# Side-chain substitutions in a minibinder against a bacterial 4Fe-4S domain-containing protein

An isoleucine projects from a helix of the target, a bacterial 4Fe-4S domain-containing protein, with a leucine on one side and a tyrosine on the other. An 83-residue minibinder is modelled against this site, and each round makes substitutions in the best design so far. All structures are predicted, and every statement about binding is computed from them rather than measured.

Target sequence: MPSADLYPDKVDFLKYLDQSNCSQCGVFSCEKFIEMMKNGTKTPQECRFLDKKMAYAFELVLEIGKEWPEVPLLTHPRPGSVGLVELNRPGPNSLVLISGNNDYTEQVLMTVLGKTRSPFFVIFVNTDGNTVDMSLIYHTFTAERIYNALKETGIEEKVSRRELLIPGFAYSLKEDVEKLTGWTVRVGPVCVAELPLFLFEDWI

Starting binder sequence: MLELIATIDGEEYEGTAEEEEDFIDFIDEIREAVENGDELELRVIDDDTGEDIVEVLDDANEFWAFFRSNVIIKLYEKLVANQ

Predicted structure:
């Protein structure tokens, strides 16, 4: 039976590498460098064009990928918590991360976010327990539900930055959410394991 | 753009998908058959690459796994490639 494992194979390492520079890492191509990092024959720190912070972000994403849990095929909803979570004492300039309330998705996201000391707000929107991809099919992840979650959690009174990060598969909601809420919306990665690279500037 | 064709008991249901909202109406038309595990043939045609994939599916879990891999992920990959 095929498994829907929350798409760890969709972490896009290549977009964080400059193709013209990978030969400086002692390998033929960026693709080869990534292969060698994944199988342990090179480390991110062995690449001279990556600074220490970027090399650490790569290392962290690779570590998360090696520790990725087995997740069953997620065709049925598994409701988790709904509402606001504050990580590492966030303030007015902290980013607000949006997720659906599938229990496996929540566990994985919180595990990944456990790897940072950076402050984040996280809002688990009620998708009736569906993963993002299934919530698109079942119409349970919508701009209206995101808007209602912002109102119900009182997040507007806690932030001045007013920037949302939505999951990668929810990309089509971006314009509707921006219109309905007035917030700036960023489309994040499909797989949350990519967050240390994607949120590089906000990750410590 | 993706063209989607489901055949159930000789009847064809057609859709197109350029963004994820496009396939929702298609899914709504066949959802009951999928969830009942009725045998259906799903064909996905990628107008940009010419790729043409056909699968016969008679289990809801197998249908959704196929649909994720060949429709949802592919649409996302096209979005990223166009940025």
């Amino acid at each position: 039976m095929p498994s829907a494992d929350l798409y760890p194979d969709k972490v896009d390492f290549l977009k964080y590498l400059d193709q013209s520079n990978c030969s400086q890492c002692g390998v033929f191509s960026c693709e080869k460098f990534i292969e060698m990092m994944k199988n342990g024959t090179k480390t991110p720190q062995e690449c001279r064009f990556l600074d220490k912070k970027m090399a650490y972000a790569f290392e962290l994403v690779l570590e998360i990928g090696k520790e990725w849990p087995e997740v069953p095929l997620l065709t049925h909803p598994r409701p988790g918590s709904v509402g606001l979570v504050e990580l590492n004492r966030p303030g007015p300039n902290s980013l607000v991360l949006i997720s659906g309330n599938n229990d496996y998705t929540e566990q994985v996201l919180m595990t990944v976010l456990g790897k940072t000391r950076s402050p984040f707000f996280v809002i688990f929107v009620n998708t009736d327990g569906n993963t993002v991809d299934m919530s698109l099919i079942y119409h349970t992840f919508t701009a209206e539900r995101i808007y209602n979650a912002l109102k119900e959690t009182g997040i507007e009174e806690k932030v001045s930055r007013r920037e949302l990060l939505i999951p990668g598969f929810a990309y089509s909601l971006k314009e509707d959410v921006e219109k309905l809420t007035g917030w700036t919306v960023r489309v994040g990665p499909v797989c949350v394991a990519e967050l240390p690279l994607f949120l590089f500037e906000d990750w410590i | 753009m993706l063209e989607l064709i489901a055949t159930i008991d000789g009847e064809e249901y057609e859709g197109t998908a350029e963004e994820e909202e496009d396939f929702i109406d298609f899914i709504d038309e066949i959802r009951e058959a999928v969830e009942n595990g009725d045998e259906l043939e799903l064909r996905v045609i990628d107008d940009d690459t010419g790729e043409d994939i056909v699968e016969v599916l008679d289990d809801a879990n197998e249908f959704w796994a196929f649909f994720r891999s060949n429709v949802i992920i592919k649409l996302y990959e096209k979005l990223v490639a166009n940025q």

At the start, the binder's second helix lays Trp64, Phe67 and Ile72 against that isoleucine, target Ile137, and Tyr76 against target Phe169 and Tyr171. The binder's first helix and the loop before it reach target residues Leu136 to His139.

## 1. Ile72 to Tyr

Changing Ile72 to Tyr in the second helix is predicted to diminish binding. The isoleucine fits against target Asp133, Ile137 and Phe169, whereas the tyrosine variant cannot be placed reliably. The space may be too tight for an aromatic ring, and Ile72 stays.

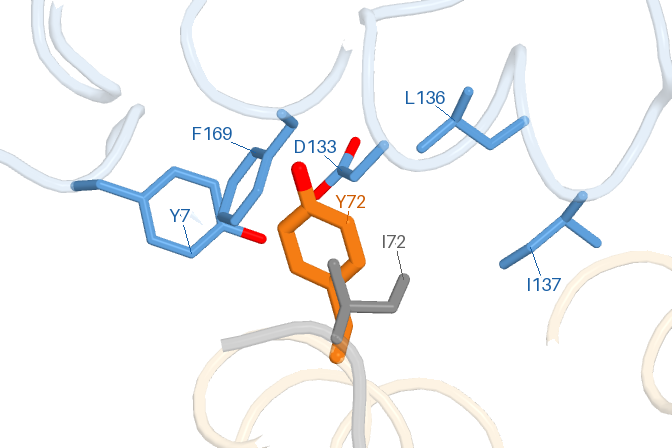
Ile72 to Tyr, laid onto the earlier pose near target Asp133, Ile137 and Phe169, with the old side chain gray, the new one orange and target residues blue. Only one of the repeated predictions is pictured each time, with dashes for its possible hydrogen bonds; some don't hold up in repeat predictions, and the text doesn't count them.

## 2. Glu20 to Phe and Ile24 to Pro

With two loop substitutions, Glu20 to Phe and Ile24 to Pro, the modelled interaction gets much stronger. Glu20 touches target Leu136 and hydrogen-bonds to Ser172; Phe20 instead covers target Leu136, Ile137 and Phe169. Position 24 moves from target His139 to Ile137 and Tyr138.

The pose shifts, bringing binder Phe23 onto target Ile137. Binder Asp28 replaces Glu35 as a hydrogen-bond partner of target Tyr138, and binder Arg31 trades a bond to the backbone of target Ile137 for one to Thr75. Burial of the nonpolar patch and a stiffer loop could both contribute. The pair is carried forward.

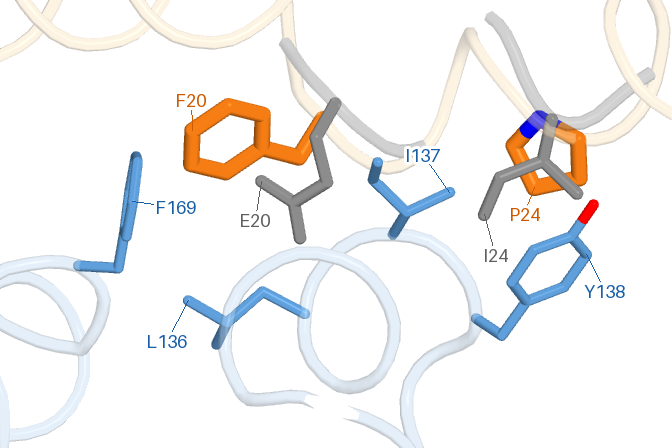
Glu20 to Phe and Ile24 to Pro, with the old binder laid onto the new pose, beside target Leu136, Ile137, Tyr138 and Phe169.

## 3. Ile72 to Leu

Ile72 to Leu gives a predicted loss. Leucine keeps target Ile137 but touches Asp133 in place of Phe169, and the salt bridge from binder Glu77 to target Lys10 disappears. Since both an isomer and a larger residue fare worse, this position probably depends on isoleucine's particular shape. Ile72 is retained.

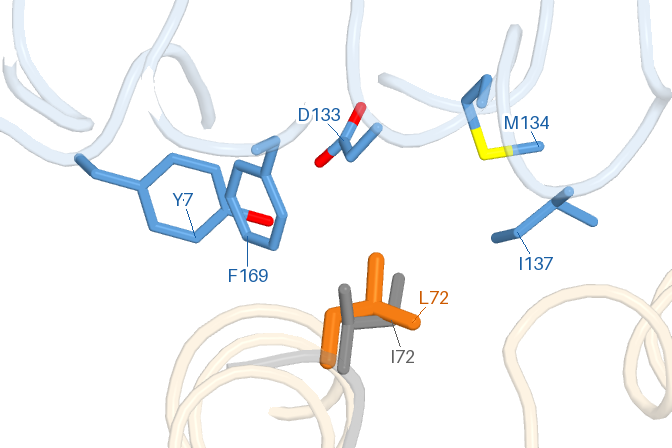
Ile72 to Leu among target Asp133, Ile137 and Phe169.

## 4. Phe20 to Ser and Pro24 to Ala

A large predicted loss follows Phe20 to Ser and Pro24 to Ala, and neither is kept. The outgoing residues cover target Leu136, Ile137, Tyr138 and Phe169, while the variant has no dependable pose. Serine is probably too small and polar for this patch, and alanine may loosen the loop, but their effects are not separated.

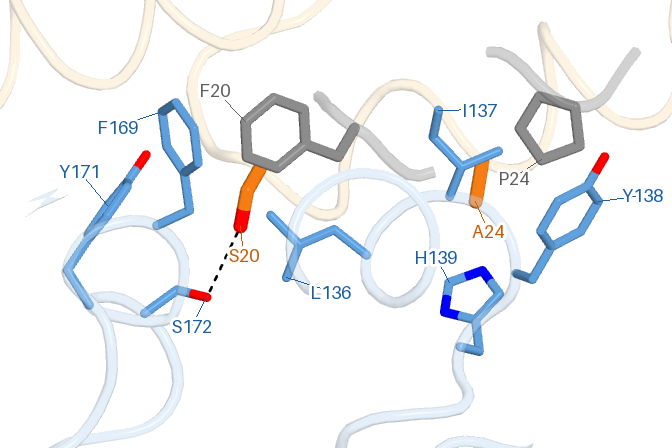
Phe20 to Ser and Pro24 to Ala near target Leu136, Ile137, Tyr138 and Phe169.

## 5. Glu21 to Ile and Ile27 to Leu

Combining Glu21 to Ile in the loop with Ile27 to Leu in the first helix makes the modelled interaction much weaker. Glu21 only grazes target Ile137 and His139, and Ile27 is similarly marginal at target Ile137 and Tyr138. Such light contacts do not explain the loss, and the variant's placement is uncertain. Both substitutions are dropped.

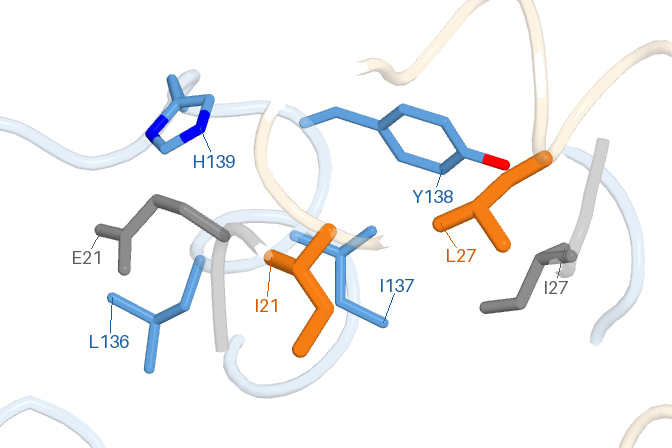
Glu21 to Ile and Ile27 to Leu beside target Ile137, Tyr138 and His139.

## 6. Asp28 to Ala, Arg31 to Thr and Glu77 to Arg

Together, Asp28 to Ala, Arg31 to Thr and Glu77 to Arg are predicted to diminish binding and are set aside. The first two remove the first helix's hydrogen bonds to target Tyr138 and Thr75. The third, in the second helix, replaces a salt bridge to target Lys10 with a nearby positive charge. Lost bonds, repulsion or both could be responsible.

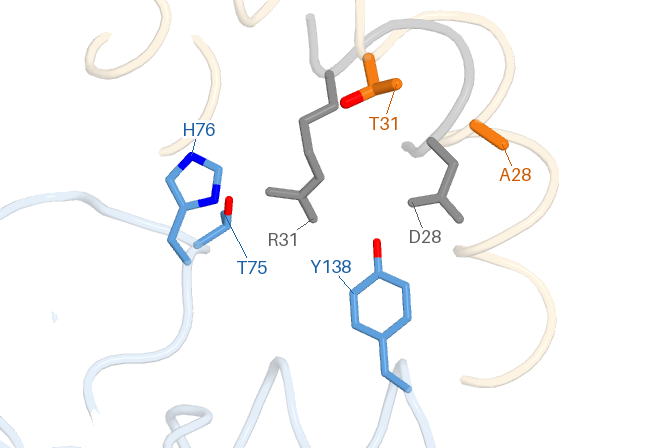
Arg31 to Thr and Asp28 to Ala near target Thr75, His76 and Tyr138.

## 7. Phe23 to Leu, Leu79 to Trp and Gln83 to Phe

The modelled interaction gets much weaker with Phe23 to Leu, Leu79 to Trp and Gln83 to Phe. In the loop, Leu23 still meets target Ile137. Near the C-terminus, Trp79 lies against target Val187 and Tyr171, a residue that Leu79 only skims, while Phe83 loses the glutamine's contact with that tyrosine.

The binder shifts, breaking the hydrogen bonds from its Asp28 to target Tyr138 and from its Arg31 to target Thr75. Added bulk at one end may disturb the other, although no substitution is tested alone. None is kept.

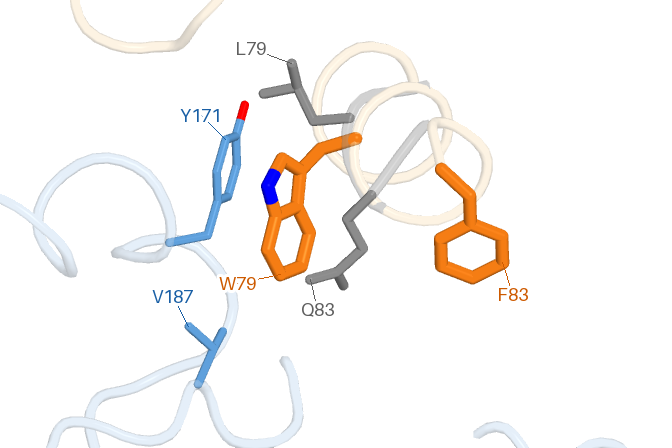
Leu79 to Trp and Gln83 to Phe, with the old binder laid onto the new pose, beside target Tyr171 and Val187.

## 8. Ile73 to Phe

Changing Ile73 to Phe in the second helix is predicted to boost binding. Both side chains touch target Tyr7 and Lys10, but the ring reaches Val190 where isoleucine meets Phe169. Binder Ile27 and Asp28 also settle against target Met134 and Tyr138, respectively. Better filling of the space between target loops plausibly outweighs the loss of binder Glu77's salt bridge to target Lys10. Phe73 joins the best design so far.

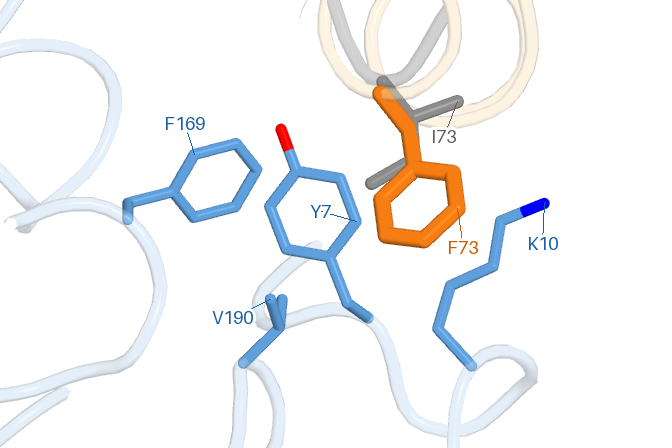
Ile73 to Phe among target Tyr7, Lys10, Phe169 and Val190.

## 9. Asn61 to Asp and Val80 to Ile

Asn61 to Asp and Val80 to Ile, at opposite ends of the second helix, leave predicted binding about the same. Asp61 gives up the asparagine's packing and backbone hydrogen bond at target Leu73. Ile80 meets target Tyr171 as valine does, now joined by binder Leu79. The effects may be small or may cancel, and the pair is not adopted.

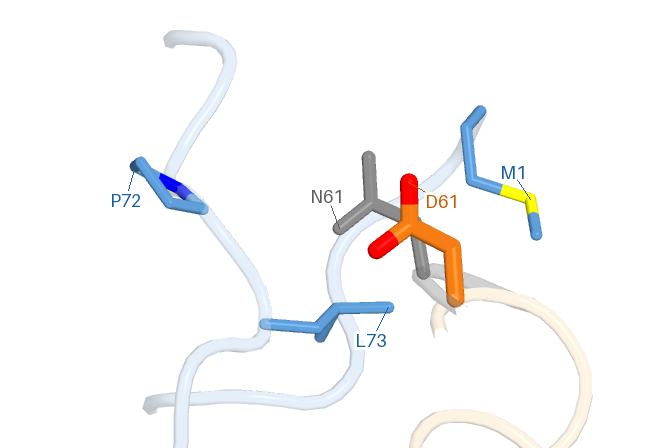
Asn61 to Asp near target Pro72 and Leu73.

## 10. Phe23 to Val, Asn61 to Ser and Glu62 to Asn

This round combines Phe23 to Val, Asn61 to Ser and Glu62 to Asn, for a predicted loss. Val23 still touches target Ile137, but Ser61 scarcely reaches target Leu73, and Asn62 loses the glutamate's contact with target Pro2. Round 9 tolerates a similar retreat from Leu73, so the smaller residue at 23 or the change at 62 may matter more. All three are discarded.

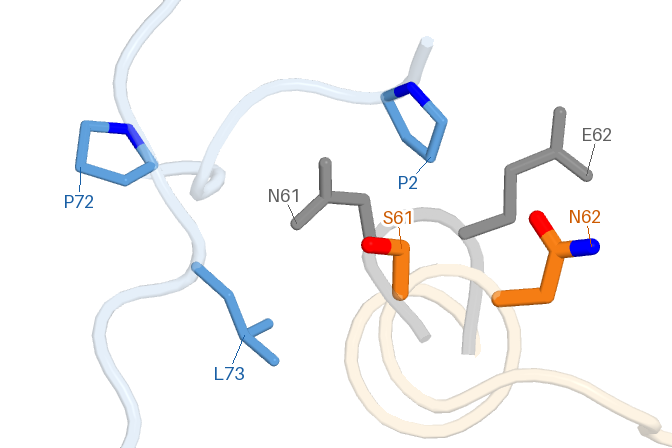
Asn61 to Ser and Glu62 to Asn near target Pro2, Pro72 and Leu73.

## 11. Glu35 to Ile

Predicted binding is essentially unchanged by Glu35 to Ile in the first helix. The glutamate touches target Leu73 and hydrogen-bonds to His76, whereas isoleucine makes no lasting contact. That bond seems to add little, perhaps because water serves equally well as a partner. Glu35 remains.

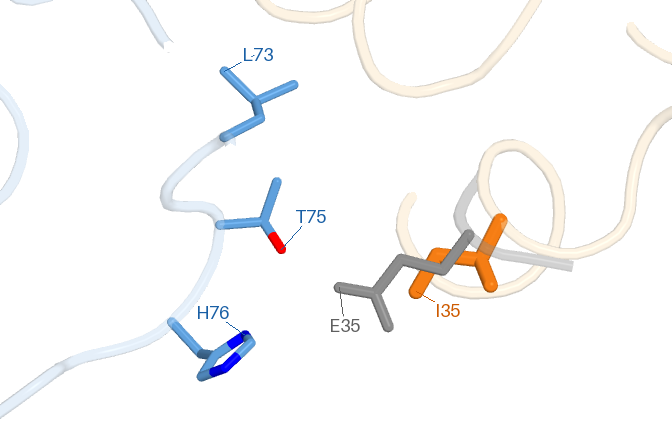
Glu35 to Ile beside target Leu73, Thr75 and His76.

## 12. Phe20 to Leu, Ser69 to Arg and Leu79 to Gly

Together, Phe20 to Leu, Ser69 to Arg and Leu79 to Gly yield a predicted gain. Leu20 preserves the contacts with target Leu136, Ile137 and Phe169. In the second helix, Arg69 replaces serine's hydrogen bond to target Asp9 with salt bridges to Asp5 and Asp9 and packing against Tyr7. Position 79 remains at the fringe of target Tyr171.

In the binder loop, Pro24 leaves target Ile137 and Tyr138, while Glu21 rests on target Leu136 and hydrogen-bonds to His139 and Ser172. Either the charge pairing or the rearranged loop could account for the gain. All three substitutions are carried forward.

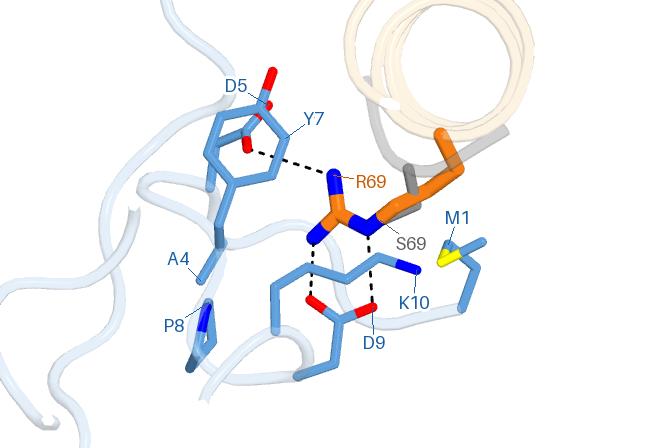
Ser69 to Arg near target Asp5, Tyr7 and Asp9.

## 13. Glu21 to Arg

With Glu21 to Arg, the modelled interaction holds steady. Arginine keeps the contacts with target Leu136, His139 and Ser172, adding packing against Leu173 and a salt bridge to Asp176. Because opposite charges perform alike, a long side chain that can hydrogen-bond may matter more than its sign. Glu21 stays.

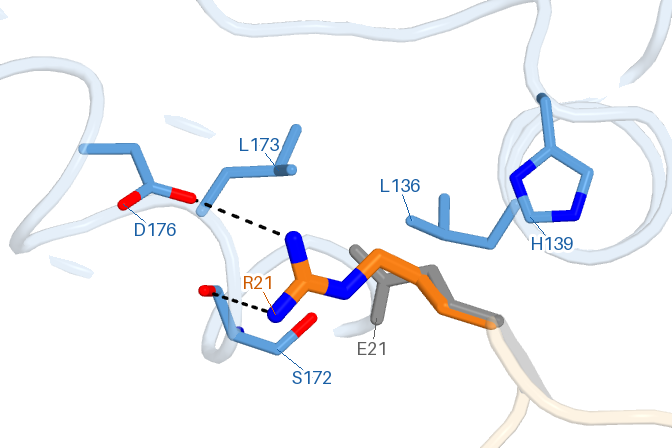
Glu21 to Arg among target Leu136, His139, Ser172, Leu173 and Asp176.

## 14. Arg31 to Ala

Shortening Arg31 to Ala makes little difference to predicted binding. Alanine loses the packing and backbone hydrogen bond at target Thr75 and only brushes Tyr138, which also loses its bond to binder Asp28. These polar contacts appear dispensable here, which points tentatively to the charge reversal as the problem in round 6. The design keeps Arg31.

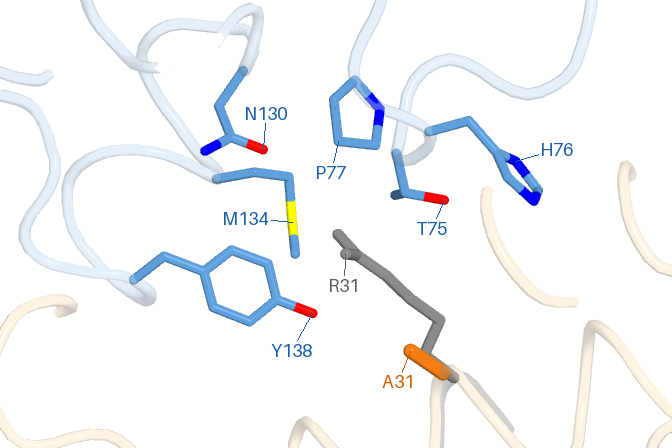
Arg31 to Ala near target Thr75, Met134 and Tyr138.

## 15. Arg69 to Ser

Returning Arg69 to Ser leaves the modelled interaction about as strong as before, and Arg69 is retained. The salt bridges to target Asp5 and Asp9 vanish, and serine makes no persistent contact. The predicted gain in round 12 therefore probably owes more to Leu20, Gly79 or both.

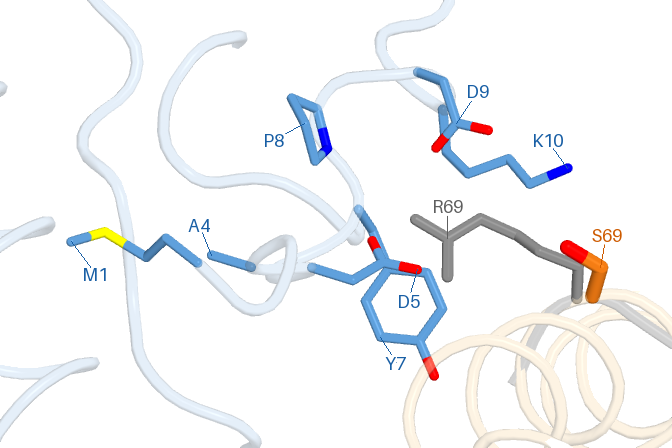
Arg69 to Ser near target Asp5, Tyr7 and Asp9.

## 16. Gln83 to Leu

At the C-terminus, Gln83 to Leu produces no clear predicted gain or loss. Both side chains rest against target Tyr171, suggesting that this edge contact does not need the amide. Gln83 remains.

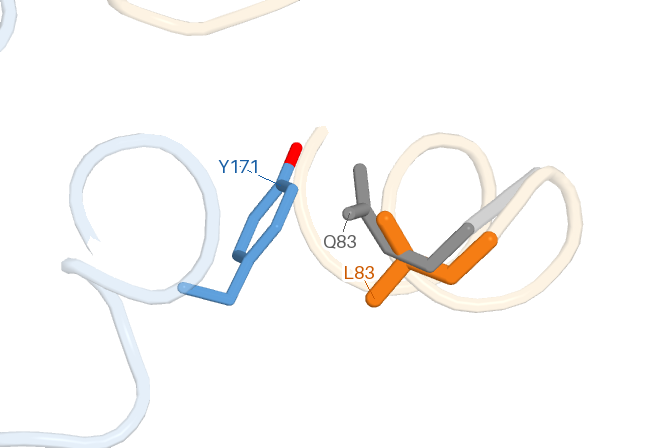
Gln83 to Leu beside target Tyr171.

## 17. Arg68 to Pro and Arg69 to Gln

Arg68 to Pro and Arg69 to Gln are predicted to diminish binding sharply and are not kept. Arg68 forms salt bridges with target Asp5 and Asp133, lies against Tyr7, and hydrogen-bonds to Thr131 and the Leu74 backbone. The variant cannot be positioned with confidence. Since position 69 tolerates serine, proline is the likelier cause, whether by removing this network or by distorting the second helix.

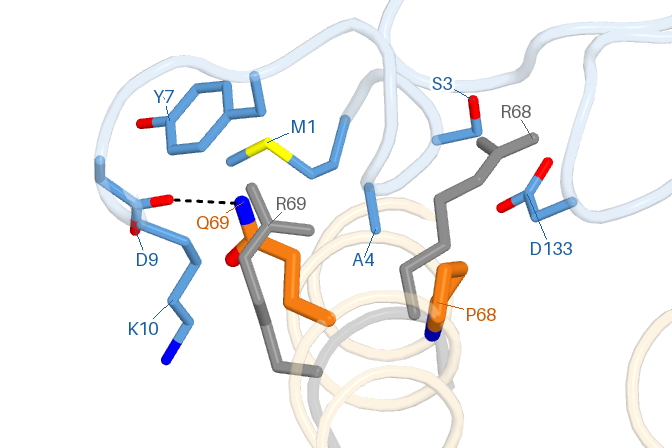
Arg68 to Pro and Arg69 to Gln near target Tyr7, Asp9 and Asp133.

## The final design and what the target favors

The best design overall comes from round 12 and differs from the start by Glu20 to Leu, Ile24 to Pro, Ser69 to Arg, Ile73 to Phe and Leu79 to Gly. Its interface is confidently modelled, and its predicted binding is much stronger than that of the start.

Final binder sequence: MLELIATIDGEEYEGTAEELEDFPDFIDEIREAVENGDELELRVIDDDTGEDIVEVLDDANEFWAFFRRNVIFKLYEKGVANQ

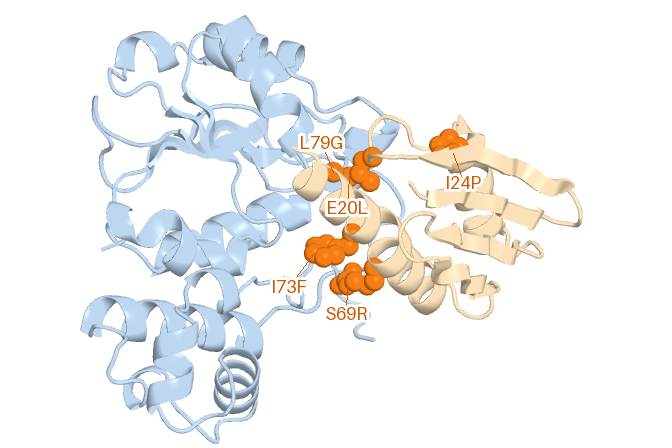
The final complex, with the target pale blue, the binder pale orange and the side chains that differ from the start as orange spheres.

The predictions favor a close nonpolar fit around target Leu136, Ile137 and Phe169. On the binder, that means leucine or phenylalanine at 20, seen together with proline at 24, as well as isoleucine at 72 and phenylalanine at 73 reaching toward target Val190. Binder Phe23, Ile27 and Arg68 are worth preserving, although each is changed only alongside other residues. Binder Trp64 and Tyr76 supply aromatic contacts but are never varied.

The predictions are more permissive at binder positions 31, 35, 69 and 83, and position 21 accepts a long side chain of either charge. Extra salt bridges alone bring no clear predicted gain. The models disfavor tyrosine or leucine at 72 and, less certainly because they occur in combinations, a small polar residue at 20, proline at 68, a positive charge at 77 beside target Lys10, and bulky aromatics at 79 and 83.